Side-chain changes in a nanobody designed against a Listeria protein

The target is a transposon-transfer assisting family protein from Listeria, or possibly one domain of it.

Target sequence: MNLFTIEEQHLICIFDTFTRAHLLTDMRICLPYIENNELKSIMLDVIKKIEMIDDGIFDVLPLDFANYYNKEME

Starting nanobody, numbered sequentially along the chain: QVQLVQSGGGLVQAGGSLRLSCAASVRSFSFYDFGWYRQAPGKQRELVADINTDGITNYADSGKGRFTISRDNAKNTVYLQMNRLKPEDTAVYYCHARLVIRPGNTAWGQGTQVTVSS

Predicted complex (target, then binder):
Amino acid sequence: MNLFTIEEQHLICIFDTFTRAHLLTDMRICLPYIENNELKSIMLDVIKKIEMIDDGIFDVLPLDFANYYNKEME
Amino acid sequence: QVQLVQSGGGLVQAGGSLRLSCAASVRSFSFYDFGWYRQAPGKQRELVADINTDGITNYADSGKGRFTISRDNAKNTVYLQMNRLKPEDTAVYYCHARLVIRPGNTAWGQGTQVTVSS
């Protein structure tokens, strides 16, 4: 069972995922810039999913799709 | 960095039509606003049309009624359909992408020449 939808994975690609706390902080900082309700809902759903797991679980999540962050943001 | 690869363009007679394409090599395509800009020799780059993540469009007066911007999120591609072209539309056309959740993250395509002969 995949924790994140395809759309959620595409959103996570935008962020550095090295720690749970860092990821949550960055996402919360970006929320005010999202005016589109559908995109905002996707972000809020991701934040909720990450909030529901602890750091130990987060550190072992298979976030291979996040490896694209540096390619898109350089 | 987002890479934008443009295609289309070329030489066309006045009254003709062209469709410009801009393919974006990103997984997060739906989180970008896109625009088309143009720059004629000796002039500043100017906005032609833009389209936001909801598909809402805006047009500069110079192309309003003749140009149509669209996006295909399934193909990661943005289009500019240009109809009833005039010699004054001659310019290098650039596509532009802006990440909506981090507005300082922008990218430009390589540019494509559009030449409209009378």

All structures and changes in binding described here are computed predictions, and none has been measured.

After F31->Y in CDR1, the binder likely binds about as before. Its F31 rests against H10, L11, I14 and L39 of the target. Tyrosine keeps these contacts and adds a hydrogen bond to the target's E7 backbone. Binder S28 also gains a hydrogen bond, but binder V2 and R27 lose backbone bonds to target E72 and H10, respectively, which may cancel the benefit. The starting design remains the parent.

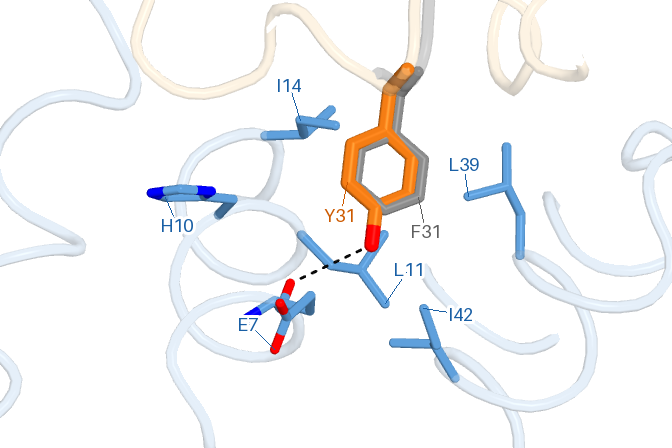
F31->Y beside target E7, H10, L11, I14 and L39, with the old side chain gray, the new one orange and target residues blue. These views use one predicted model apiece and draw its polar contacts as dashes; some don't hold up in repeat predictions, and the text doesn't count them.

Should L99->N be made in CDR3, recognition of the target is predicted to improve. The leucine touches target I14 and M73, whereas asparagine touches only I14. Nearby, binder I101 now reaches target L11 and binder R102 reaches I14, although the binder's S28 and T53 lose hydrogen bonds. The smaller, polar residue may let the loop settle more closely on the target's hydrophobic surface. This variant becomes the parent.

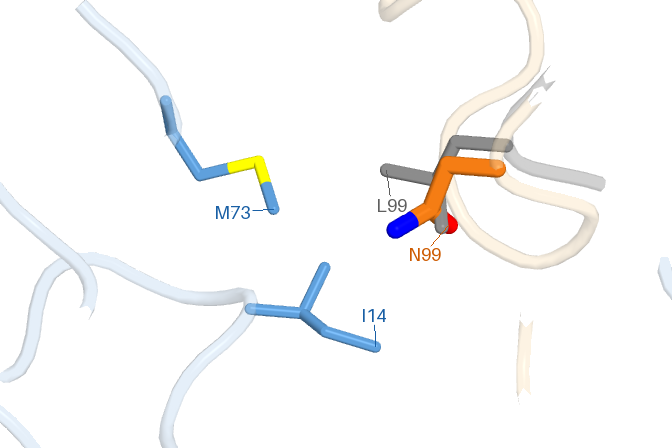
L99->N with target I14 and M73.

Once the R102->L variant is adopted in CDR3, the binder is expected to bind much more loosely. The parent's arginine lies along target I14, F15 and C30 and forms a salt bridge with target D26. Leucine cannot make that bridge, but the variant yields no reliable complex, so the cause is uncertain. R102 is retained.

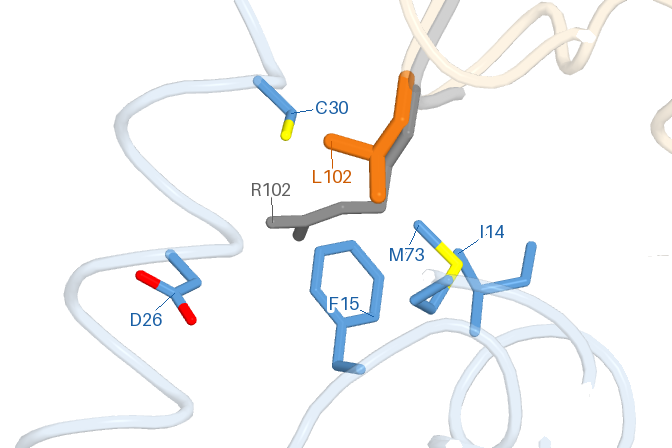
R102->L with target I14, F15, D26 and C30.

After S28->G in CDR1, the binder likely binds far more loosely, and the change is discarded. The serine sits against target I14, and with glycine no dependable binding arrangement emerges. Removing the side chain would give up that contact and could also make the loop too flexible.

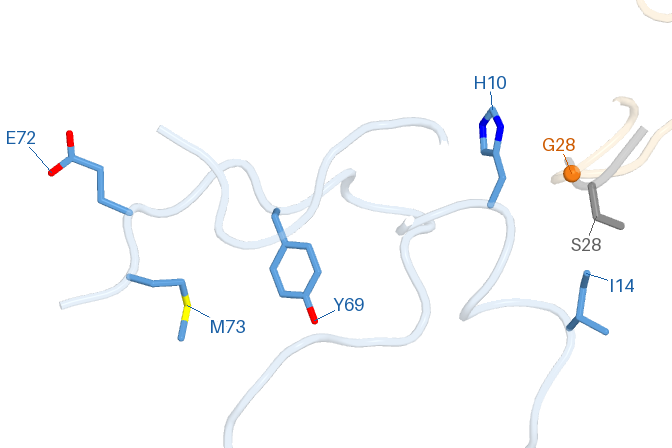
S28->G near target H10, I14 and E72.

Should S28->W be made instead, predicted recognition deteriorates sharply. The binder can no longer be placed on the target with confidence. A bulky indole probably does not fit where the small serine meets target I14, and the parent is unchanged.

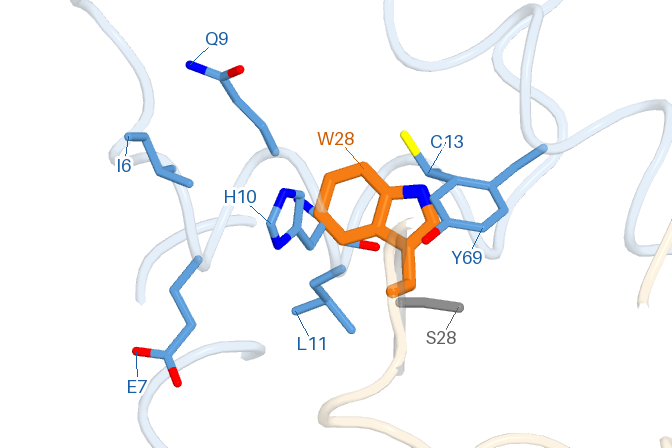
S28->W laid onto the earlier design's pose, near target E7, H10, L11 and C13.

With S28->D, the modelled binder holds the target much more loosely, and the variant is set aside. No trustworthy complex is obtained. Aspartate is only modestly larger than serine, but its charge may be poorly tolerated beside the target's nonpolar I14 and acidic E72.

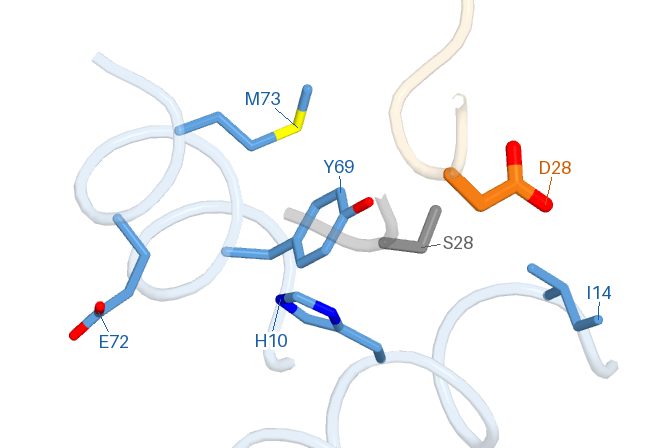
S28->D near target H10, I14 and E72.

After R102->N, the binder likely binds far more weakly. Asparagine has neither the charge to pair with target D26 nor much nonpolar surface to lay against I14, F15 and C30. Either deficit could matter, though the predicted complex is too uncertain to distinguish them. The parent keeps its arginine.

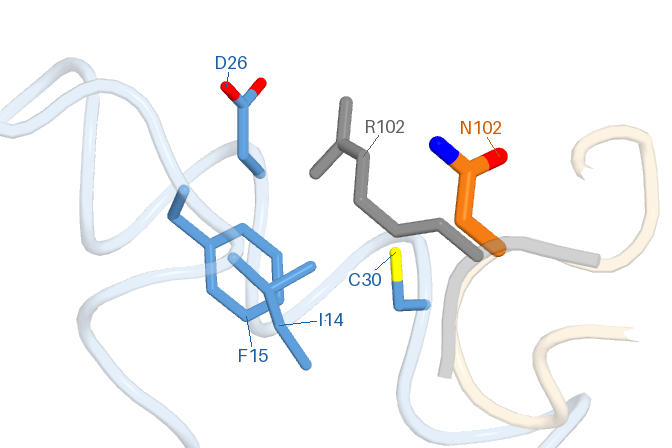
R102->N with target I14, F15, D26 and C30.

Should S28->Q be made, recognition is expected to deteriorate greatly, so this change too is dropped. Glutamine is polar and neutral like serine, yet it gives no credible docked structure. Polarity alone therefore seems insufficient, and the site beside target I14 may need a side chain that is both short and uncharged.

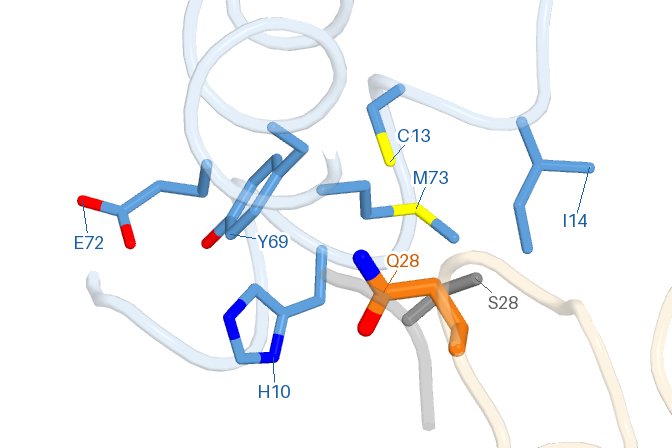
S28->Q near target H10, C13, I14 and E72.

Once the D54->S variant is adopted in CDR2, the binder is predicted to bind much as before. The aspartate forms a hydrogen bond with target N36 but lies near the like charge of target E38. Serine keeps the bond and removes the charge, and binder S28, T53 and R102 gain hydrogen bonds. The contacts do not explain why these apparent gains bring no benefit, and D54 stays.

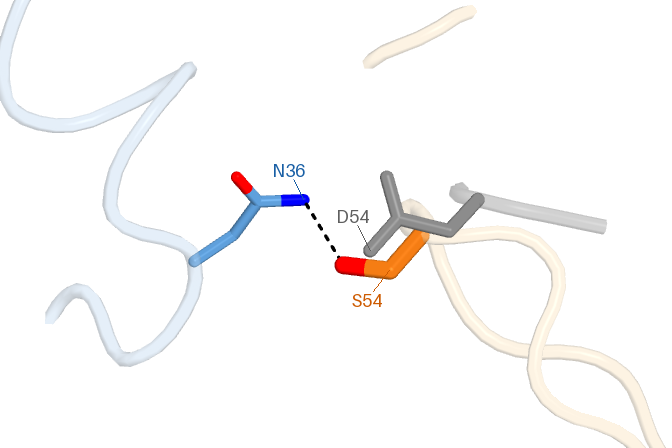
D54->S with target N36.

After D54->E, the binder again likely binds as before. The longer glutamate preserves the hydrogen bond to target N36, also rests against that residue, and is no longer close to target E38. Since aspartate, serine and glutamate all reach N36 and fare alike, length and charge appear to matter little here. The parent stands.

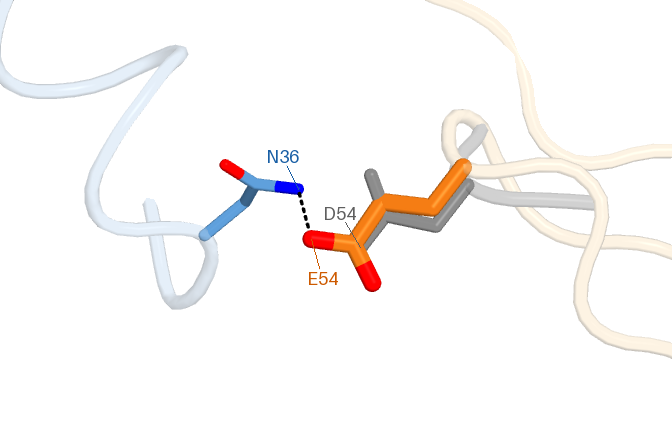
D54->E with target N36.

Should F31->Y be made in the parent that now carries N99, predicted recognition improves. As before, the ring covers target H10, L11, I14 and L39 while the hydroxyl bonds to the E7 backbone. This time binder S28 regains its hydrogen bond to target E72, and no contacts are lost elsewhere, which may be why the new bond now pays off. The value of a change can thus depend on the rest of the sequence. This variant becomes the parent.

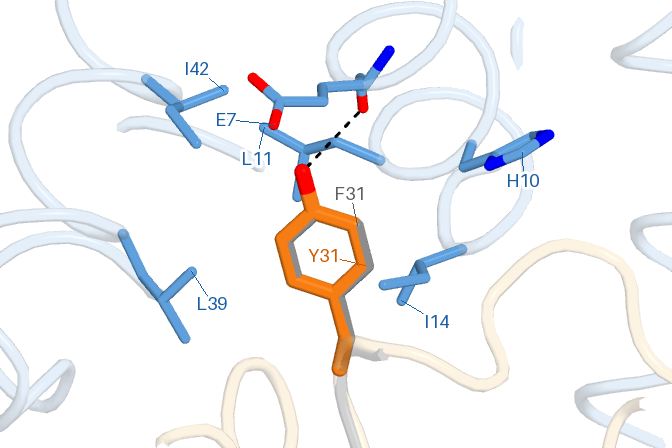
F31->Y with target E7, H10, L11, I14 and L39.

With Y31->V, the binder is computed to bind much more loosely. Valine retains only the contact with target I14, giving up H10, L11, L39 and the bond to E7, and binder S28 loses its own contact with I14. New contacts from binder T53, I101 and R102 do not compensate. Hydrophobicity alone is evidently not enough, as the patch seems to need the breadth of an aromatic ring. Y31 is kept.

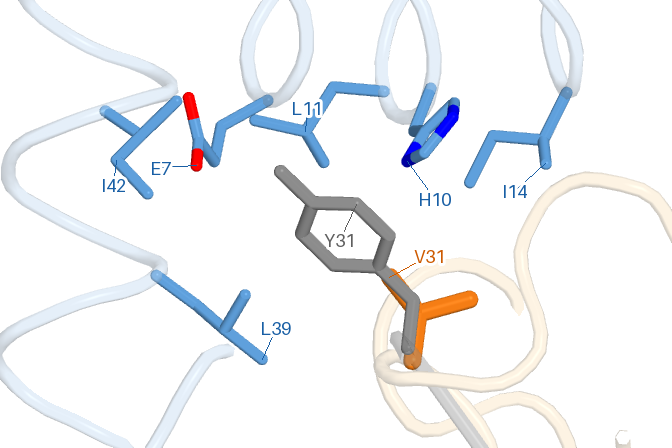
Y31->V with target E7, H10, L11, I14 and L39.

After N99->I, the binder likely binds far more loosely. Isoleucine might seem a natural replacement for an asparagine that touches target I14, but no convincing complex forms in the prediction. Leucine was tolerated here in the starting design, so the difficulty may be isoleucine's branch next to the backbone, which could constrain the shape of CDR3. N99 remains.

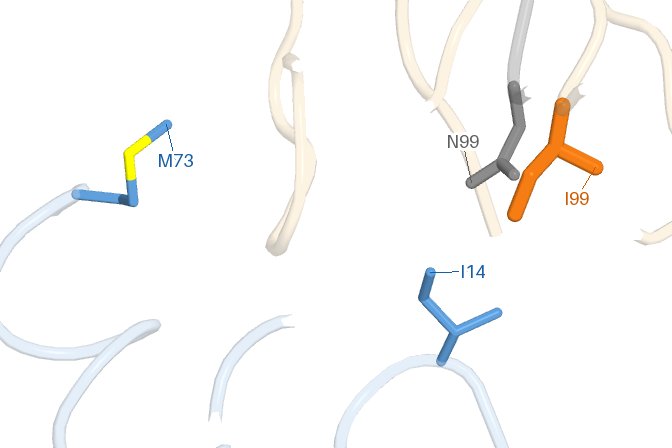
N99->I with target I14 and M73.

Should R102->V be made, recognition is predicted to improve. In the current parent the arginine touches target I14, F15 and C30 but no longer bridges to D26. Valine keeps F15 and C30, and the adjacent binder P103 comes to rest on target Y33. Meanwhile, binder Q1, V26 and R27 lose contacts with K71 and E72 near the target's C-terminus.

A positive charge is therefore dispensable here, and a compact nonpolar side chain may seat the loop tip better. The contacts do not show why leucine fared so differently; its shape may be responsible, or the earlier parent, which still had F31 and the salt bridge. The valine variant becomes the parent.

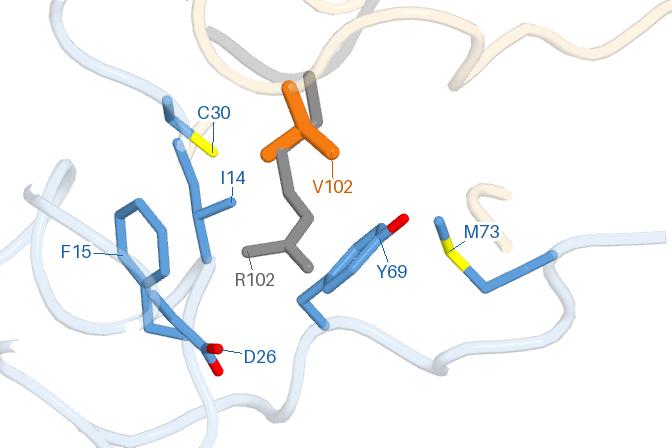
R102->V with target I14, F15, D26 and C30.

Once the N105->W variant is adopted in CDR3, the binder is expected to bind far more weakly. The asparagine has no consistent contact with the target, yet tryptophan leaves the complex without a well-defined arrangement. No lost contact accounts for this, although the large ring might disturb the loop or crowd the target's C-terminus. The change is not kept.

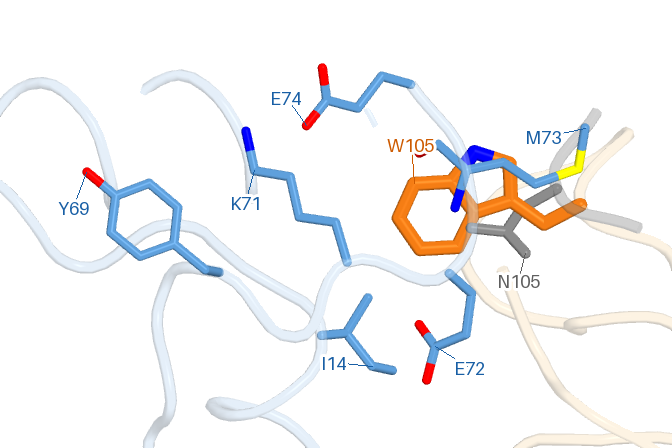
N105->W near target I14, Y69, K71, E72 and M73.

After N99->H, the binder likely binds much more loosely. Asparagine only grazes target I14 in this parent, whereas histidine lies against target E72 and forms a hydrogen bond with it, and the binder shifts position. Its S28 trades the I14 contact for a bond to E72, its R98 forms a salt bridge with target E35, and its I101 reaches target C30. However, binder R27 and Y31 lose their bonds to target H10 and E7. The new contacts seem to come at the cost of the CDR1 anchor, and N99 is retained.

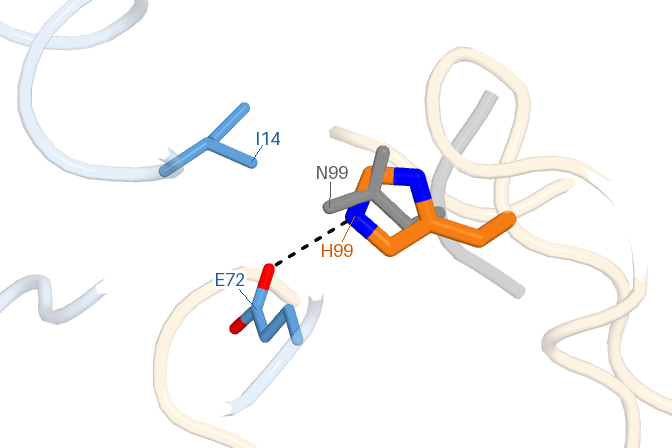
N99->H with target I14 and E72.

Should S28->D be made in this parent, which carries Y31 and V102, predicted recognition again deteriorates severely. The serine's contact with target I14 gives way to a complex that cannot be modelled with confidence. The intervening changes have apparently not made room for a carboxylate, and S28 stays.

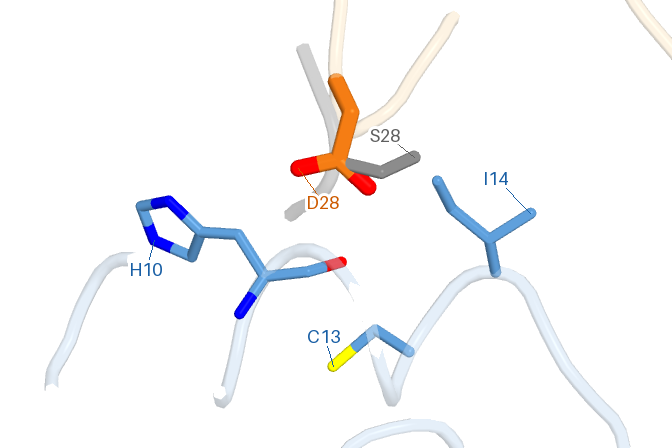
S28->D near target H10, C13 and I14.

The best design overall carries F31->Y, L99->N and R102->V. It is predicted to bind far better than the starting nanobody, and its interface is modelled with confidence.

Final sequence: QVQLVQSGGGLVQAGGSLRLSCAASVRSFSYYDFGWYRQAPGKQRELVADINTDGITNYADSGKGRFTISRDNAKNTVYLQMNRLKPEDTAVYYCHARNVIVPGNTAWGQGTQVTVSS

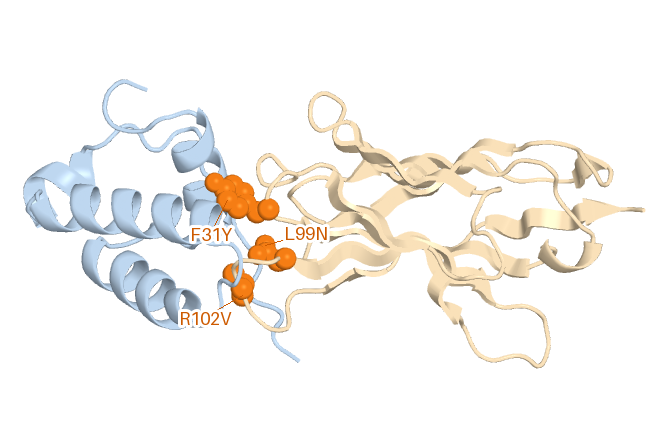
The whole final complex, with the target pale blue, the binder pale orange and side chains that differ from the start shown as orange spheres.

The predictions favor a binder that covers the largely hydrophobic surface around target I14 from both CDR1 and CDR3. In CDR1, they favor an aromatic ring at position 31 spanning target H10, L11, I14 and L39, preferably tyrosine for its bond to the E7 backbone. Position 28 does best with serine against I14. Binder R27, which was not varied, adds a backbone bond to target H10 and lies along H10, C13 and F65.

In CDR3, the favored arrangement is a compact nonpolar tip, with binder I101 on target L11, I14, F15 and I34, V102 on F15 and C30, and P103 on Y33. Of these, only position 102 was varied. Asparagine is preferred at position 99, probably for the loop shape it allows, since it makes little contact itself. CDR2 appears more permissive: binder T53 rests on target L39, and position 54 accepts any of the tested hydrogen-bonding partners for target N36.

The predictions argue against glycine, charge or added bulk at binder position 28, valine at 31, isoleucine or histidine at 99, and tryptophan at 105. Leucine and asparagine at 102 are also disfavored, at least in the parent where they were tried. Additional polar contacts with the target's C-terminal residues do not appear worth pursuing if they displace CDR1 from E7, H10 and I14.